# Side-chain swaps in a nanobody against an actinomycete transcriptional regulator

The starting design is a nanobody modelled against a transcriptional regulator from Actinomycetes, using both its loops and its framework.

Target: MALRGGTRFVVRFEDVFPAGCALVPESMGEVEDYDEKTGRRSPAKDKVTGQRVWQVRVMDLDPELGKRSRETTVKISADYQPVPPTGAPFEAVEFDGMTVTPYVSNNGRMAYSLRATGLRAPAGVTKKAAA

Starting nanobody: EVQLVESGGGVVQPGRSLRLSCAASGFILRLRVMHWVRQAPGKGLEWIGWIFRRGRPYYNPSLKSLVTISRDDSTNTLYLQMNSLRAEDTAIYYCARPRGYLSSNELAYWGKGTLVTVSS

Predicted starting complex, target first:
Amino acid sequence: MALRGGTRFVVRFEDVFPAGCALVPESMGEVEDYDEKTGRRSPAKDKVTGQRVWQVRVMDLDPELGKRSRETTVKISADYQPVPPTGAPFEAVEFDGMTVTPYVSNNGRMAYSLRATGLRAPAGVTKKAAA
Amino acid sequence: EVQLVESGGGVVQPGRSLRLSCAASGFILRLRVMHWVRQAPGKGLEWIGWIFRRGRPYYNPSLKSLVTISRDDSTNTLYLQMNSLRAEDTAIYYCARPRGYLSSNELAYWGKGTLVTVSS
Repeated sequence: MALRGGTRFVVRFEDVFPAGCALVPESMGEVEDYDEKTGRRSPAKDKVTGQRVWQVRVMDLDPELGKRSRETTVKISADYQPVPPTGAPFEAVEFDGMTVTPYVSNNGRMAYSLRATGLRAPAGVTKKAAA
Repeated sequence: EVQLVESGGGVVQPGRSLRLSCAASGFILRLRVMHWVRQAPGKGLEWIGWIFRRGRPYYNPSLKSLVTISRDDSTNTLYLQMNSLRAEDTAIYYCARPRGYLSSNELAYWGKGTLVTVSS
């Protein structure tokens, strides 16, 4: 099934975060568009789904990543602001409906945009927490 | 140490097919996300596609019908099959591996590339 509106590739959570990820505190926010003609800001909309767009930062728990590569942004397309399962700082989460969009950054390097449709508590991981 | 060595490039006529290889050492290839990327003369990088740890390749939609990514775990080798080659497919072709997985926005390990020239 091809994604509409560009090069969004459907992936599983574990294809992106096989070691899991943790929410960065206070990083959730709504994405807005800026209209240069009016000077106004309005909620951004997902060009594929038409939903509002939220973003959050996460720490990838992969032990091989360096500091600069460990923190990344996930955009969430949803009609309401996603609510973290527990609200604890740096809580582990998983994302629903993930897609990845490759692009070329300003410095000429390949990069990815991560999108999701929601977030949830890790399946099965909470039963083994702190072991 | 991580090393990637591409091979199989050369001069081919339009309409022909070509298979590129990427020999990997210093890591187990099937446990990593791997990418193919190309750069035409005087142009920026163009992402071709990737293959995930579980063997699920994904392709740039503009190239989807023309390319196939596969790997041979017994030889630790990644492949790019290209069909119906056109002059605009002339480029240096690279295989690359990120430091982590799909969360990383940096391809940390690159080969030297292999040149494909499509000309009549």

Numbering is sequential along each chain, not by an antibody scheme. The binder's Trp47 and Trp50 cover a hydrophobic surface formed by target Phe9, Val100, Pro102, Met110 and Tyr112. CDR3 runs past target residues 15 to 18 and on to Met110, while binder Arg32 and Arg54 form salt bridges with target Glu64 and Asp15, respectively. Every structure and binding change here comes from computer prediction, not measurement.

## 1. Position 104

The first mutant changes binder serine 104 to arginine. This CDR3 serine only grazes target Ser69 and Tyr112.

Predicted binding is about the same, so the start remains the running best. The arginine reaches target Leu65 and hydrogen-bonds to the Ser69 backbone, but contacts come and go elsewhere, perhaps cancelling any benefit.

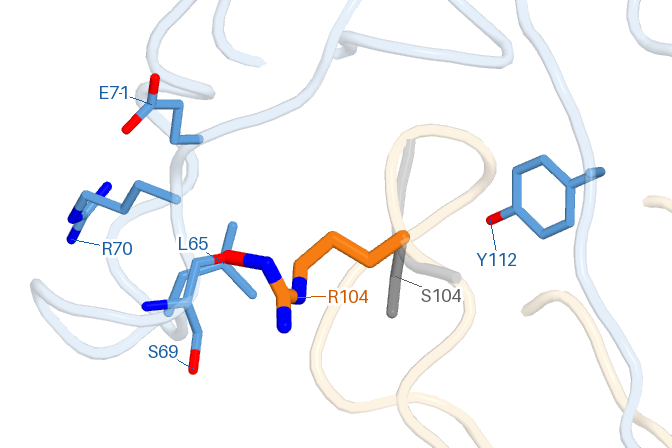
Serine 104 to arginine, with the old side chain gray, the new one orange, and target residues including Leu65 and Ser69 blue. Here and below, any dashes link polar atoms that lie close in one sampled model; the text follows the consensus of the predictions, so the two can differ.

## 2. Positions 103 and 104

Binder serine 103 to glutamate comes with serine 104 to methionine. Unlike its loosely engaged neighbour, Ser103 touches target Phe17 and hydrogen-bonds to Asp60 and, through its backbone, Thr72.

The pair comes out behind in the prediction. The pose shifts, and Met104 finds target Tyr112 and Leu114 while Glu103 holds nothing consistently. A carboxylate near target Asp60 is a plausible culprit, though neither swap is tested alone.

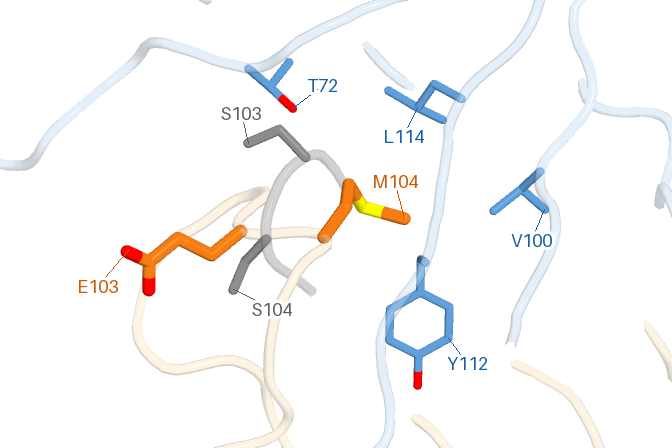
Serine 103 to glutamate and serine 104 to methionine near target Thr72, Tyr112 and Leu114, with the old binder overlaid on the new pose.

## 3. Position 107

This mutant takes binder leucine 107 to glutamate. The leucine, late in CDR3, rests against target Met110.

The result is a predicted loss. The binder shifts, Glu107 meets target Arg109, and binder Trp47 also leaves Met110. A charged group is probably a poor partner for that greasy methionine.

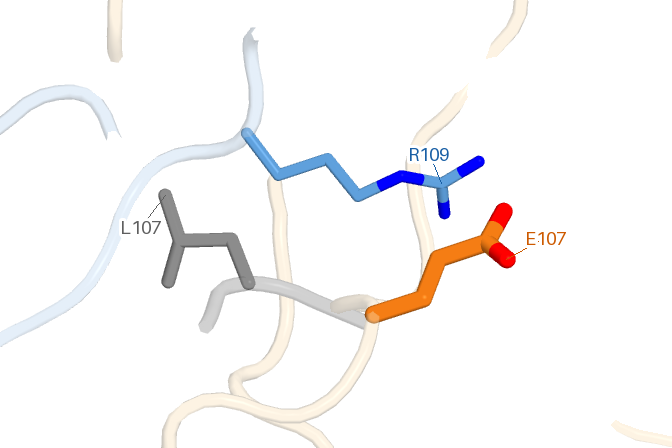
Leucine 107 to glutamate beside target Arg109, with the old binder overlaid on the new pose.

## 4. Positions 102 and 107

Binder leucine 102 to asparagine accompanies leucine 107 to tyrosine. Leu102 sits against target Asp15, Val16 and Val100, and Leu107 against Met110.

The prediction puts this mutant behind. It docks differently, with both new side chains only skimming the target. Replacing both leucines likely removes hydrophobic anchoring, but their shares cannot be separated.

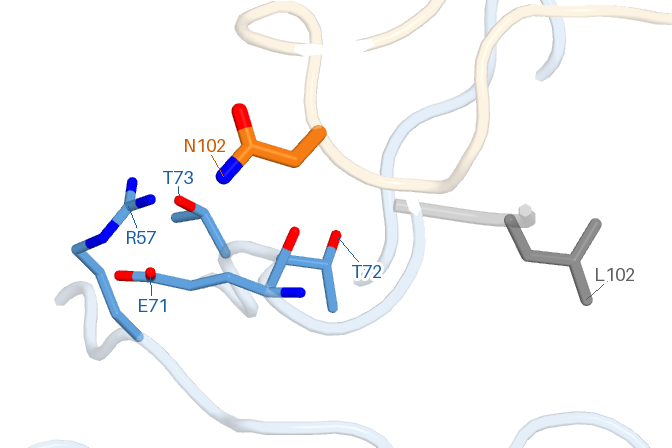
Leucine 102 to asparagine near target Arg57, Thr72 and Thr73, with the old binder overlaid on the new pose.

## 5. Position 58

In the binder's CDR2, the swap is tyrosine 58 to aspartate. The tyrosine lies against target Phe9 and Val10 and hydrogen-bonds to the Val10 backbone.

This brings a predicted gain and becomes the running best. Asp58 still touches Phe9, binder Arg56 takes over the bond to Val10, and binder Leu102 adds target Val11. The shorter, acidic side chain may make room for Arg56 or help orient it.

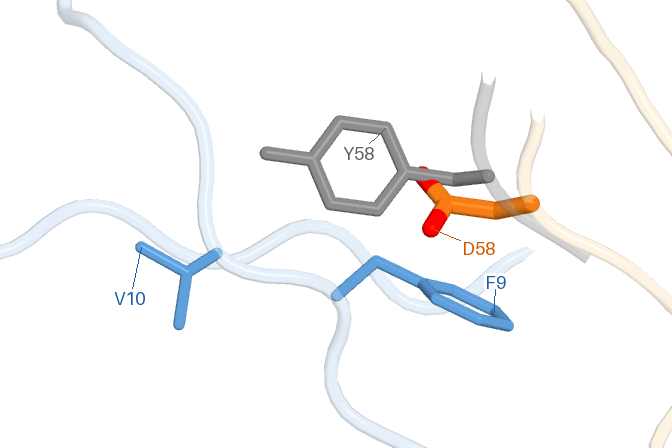
Tyrosine 58 to aspartate beside target Phe9 and Val10.

## 6. Position 102

With Asp58 in place, the swap is binder leucine 102 to isoleucine. The leucine now nestles among target Val11, Asp15, Val16 and Val100.

Isoleucine comes out behind in the prediction. It keeps Val16 and Val100 and adds Tyr112, but gives up Val11 and Asp15. Since both residues are hydrophobic, where the side chain branches seems to matter.

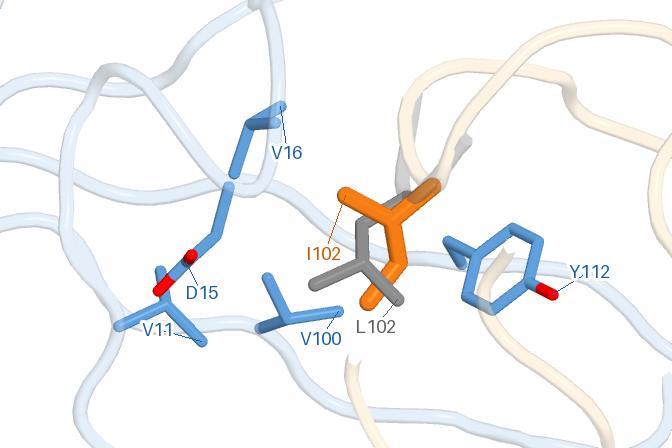
Leucine 102 to isoleucine among target Val11, Asp15, Val16, Val100 and Tyr112.

## 7. Position 105

Next is binder asparagine 105 to glycine, at a CDR3 position that leans on target Ala111.

Glycine comes out ahead in the prediction and joins Asp58 in the running best. It only brushes target Met110, Ala111 and Tyr112, so contacts do not explain the gain. Its backbone freedom may ease the loop's turn.

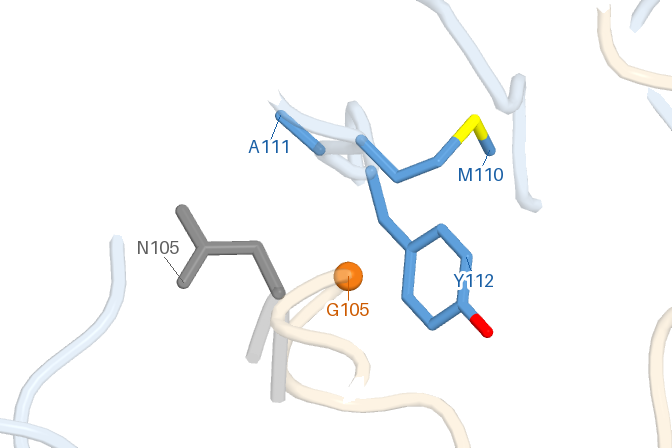
Asparagine 105 to glycine near target Met110, Ala111 and Tyr112.

## 8. Position 101

Here the swap is binder tyrosine 101 to leucine. This CDR3 tyrosine rests on target Pro18.

The predicted loss is large. Leucine still touches Pro18, so no missing partner accounts for it. Aromatic rings stack well on proline, and a branched aliphatic chain may be a poor substitute.

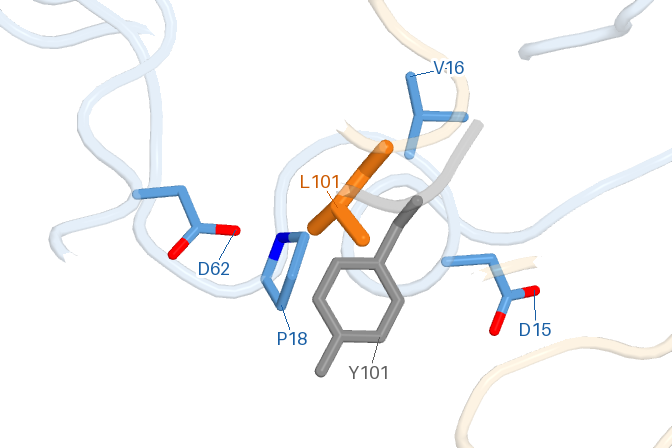
Tyrosine 101 to leucine beside target Pro18 and Asp62.

## 9. Position 104

Binder serine 104 to aspartate puts a negative charge where the serine skims target Ser69 and Tyr112.

The prediction hardly moves, and the running best keeps serine. Aspartate is just as loosely engaged with those residues, which probably leaves its charge little to do.

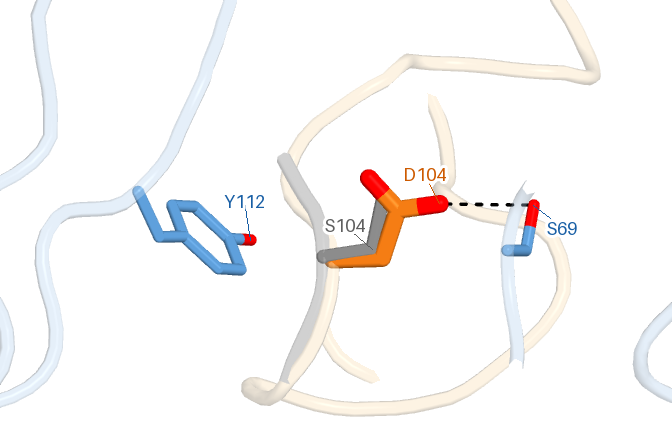
Serine 104 to aspartate near target Ser69 and Tyr112.

## 10. Position 101

Binder tyrosine 101 to histidine again alters the residue lying on target Pro18.

The two finish about level in the prediction, and tyrosine stays. Histidine keeps the proline contact. Set beside the leucine result, this suggests that a flat ring matters more than the tyrosine hydroxyl.

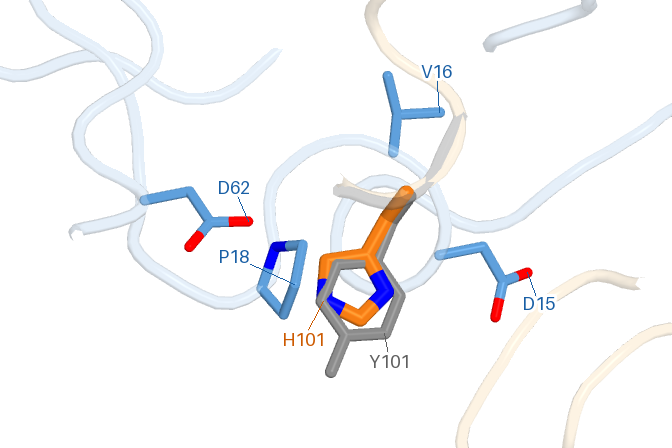
Tyrosine 101 to histidine beside target Pro18 and Asp62.

## 11. Positions 54 and 107

This mutant combines binder arginine 54 to asparagine with leucine 107 to valine. Arg54, in CDR2, pairs with target Asp15 while lying against the like-charged Arg12; Leu107 touches target Met110.

Together they give a predicted loss. Asn54 has no lasting partner, whereas Val107 keeps Met110, adds a backbone hydrogen bond to it and reaches Tyr112. The missing salt bridge is the likelier cause, though valine may contribute.

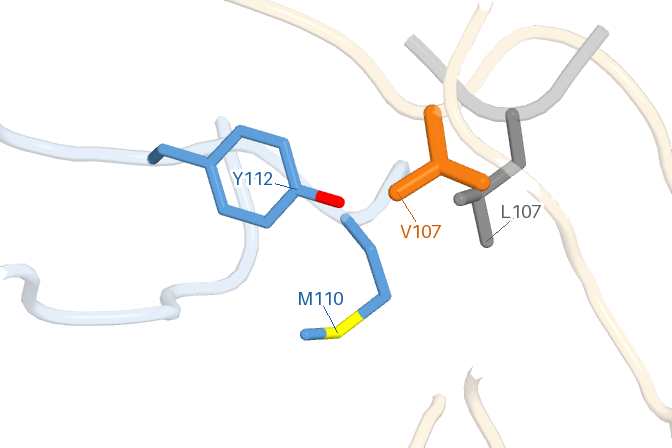
Leucine 107 to valine against target Met110 and Tyr112.

## 12. Position 106

Binder glutamate 106 to glutamine neutralizes a CDR3 residue that hydrogen-bonds to target Ser69 in the running best.

Predicted binding is essentially unchanged, so glutamate remains. Glutamine drops that bond and only grazes target Met110, suggesting that the bond adds little.

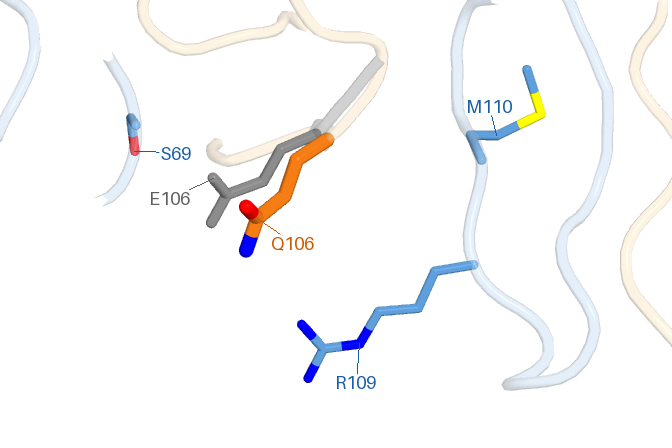
Glutamate 106 to glutamine near target Ser69, Arg109 and Met110.

## 13. Positions 59 and 104

Binder tyrosine 59 to histidine, in CDR2, comes with serine 104 to isoleucine. Both old residues make glancing contacts, Tyr59 with target Phe9 and Ser104 with target Ser69 and Tyr112.

The pair comes out ahead in the prediction, and both enter the running best. His59 stays peripheral, while Ile104 settles against target Ser69 and Arg70. Binder Tyr101 gains a backbone hydrogen bond to target Tyr112, and binder Glu46 meets target Ala2. Isoleucine may brace CDR3, but neither swap can be credited alone.

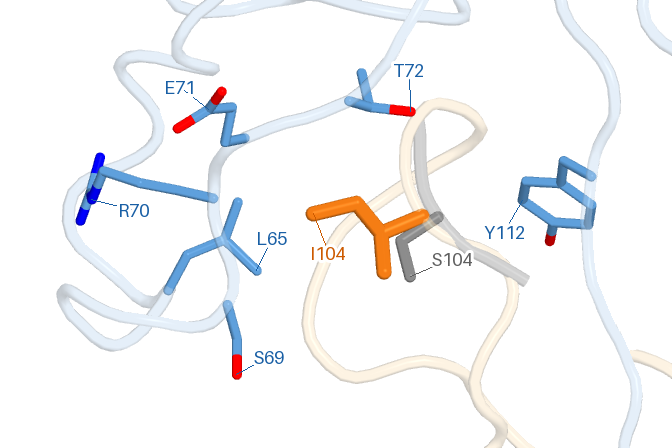
Serine 104 to isoleucine near target Ser69, Arg70 and Tyr112.

## 14. Position 107

Binder leucine 107 to asparagine puts an amide of similar size in place of the side chain touching target Met110.

This mutant falls far behind in the prediction. Asn107 disengages and the pose shifts, parting binder Arg54 from target Asp15 and binder Tyr101 from target Pro18. The leucine's hydrophobic contact appears to hold the wider interface in register.

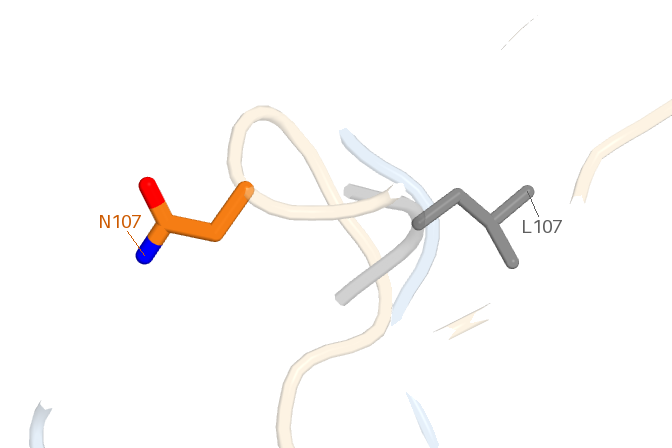
Leucine 107 to asparagine, with the old binder overlaid on the new pose and no target residue near enough to draw.

## 15. Positions 32 and 53

Binder arginine 32 to leucine is paired with arginine 53 to glycine. Arg32, in CDR1, makes the salt bridge to target Glu64; Arg53, in CDR2, has no regular target partner.

A predicted loss follows. Neither new residue engages the target, and binder Glu46 leaves target Ala2. The broken salt bridge is the natural suspect, although glycine could also alter CDR2.

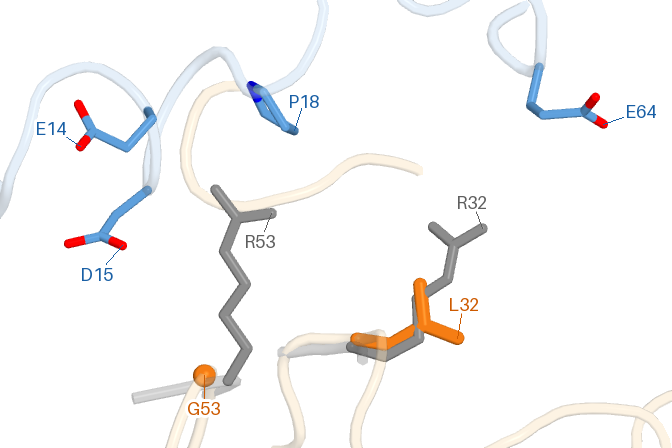
Arginine 32 to leucine and arginine 53 to glycine, with target Glu14, Asp15, Pro18 and Glu64.

## 16. Position 32

Binder arginine 32 to isoleucine changes that same partner of target Glu64, this time alone.

The prediction shows a large loss. Ile32 makes no lasting contact, binder Tyr101 loses its bond to target Tyr112, and binder Leu102 slips off target Val11 and Asp15, despite new contacts elsewhere. The salt bridge probably helps seat the loops. Why this costs more than the preceding double swap is uncertain.

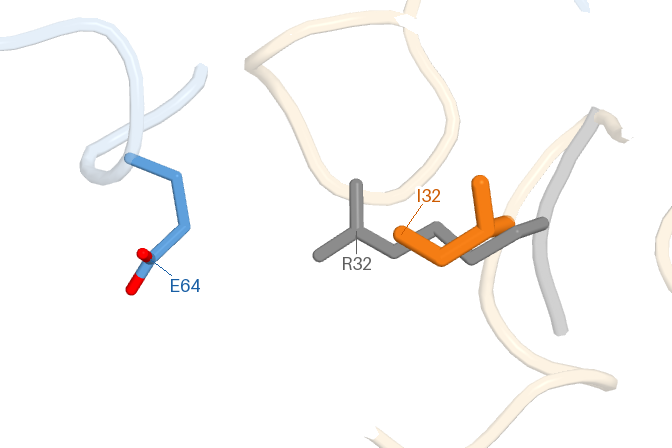
Arginine 32 to isoleucine near target Glu64.

## The overall best and what the target wants

Mutant 13 is the overall best, far ahead of the start in the prediction and with a confidently modelled interface. It carries tyrosine 58 to aspartate, tyrosine 59 to histidine, serine 104 to isoleucine and asparagine 105 to glycine.

Final nanobody: EVQLVESGGGVVQPGRSLRLSCAASGFILRLRVMHWVRQAPGKGLEWIGWIFRRGRPDHNPSLKSLVTISRDDSTNTLYLQMNSLRAEDTAIYYCARPRGYLSIGELAYWGKGTLVTVSS

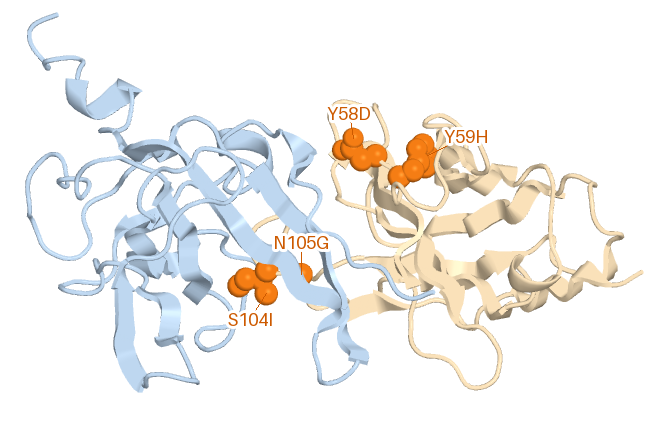
The final complex, with the target pale blue, the binder pale orange and side chains that differ from the start as orange spheres.

The predictions favor a binder with well-fitted hydrophobic contacts: leucine at 102 against target Val11 and Val16, leucine at 107 on Met110, and an aromatic ring at 101 on Pro18. Binder Trp47 and Trp50 cover the surface around target Phe9, though neither is varied. Arginine at 32 is favored opposite target Glu64. On the weaker evidence of paired swaps, so are arginine at 54 opposite Asp15 and a small hydrogen-bond donor at 103 beside Asp60.

Around those anchors, the predictions prefer binder Asp58, Gly105, and His59 together with Ile104, while position 104 tolerates either charge and 106 can lose its own. They argue against polar or charged residues at 107, altered branching at 102, an aliphatic replacement for the ring at 101, and removing the arginines that meet the target's acidic side chains.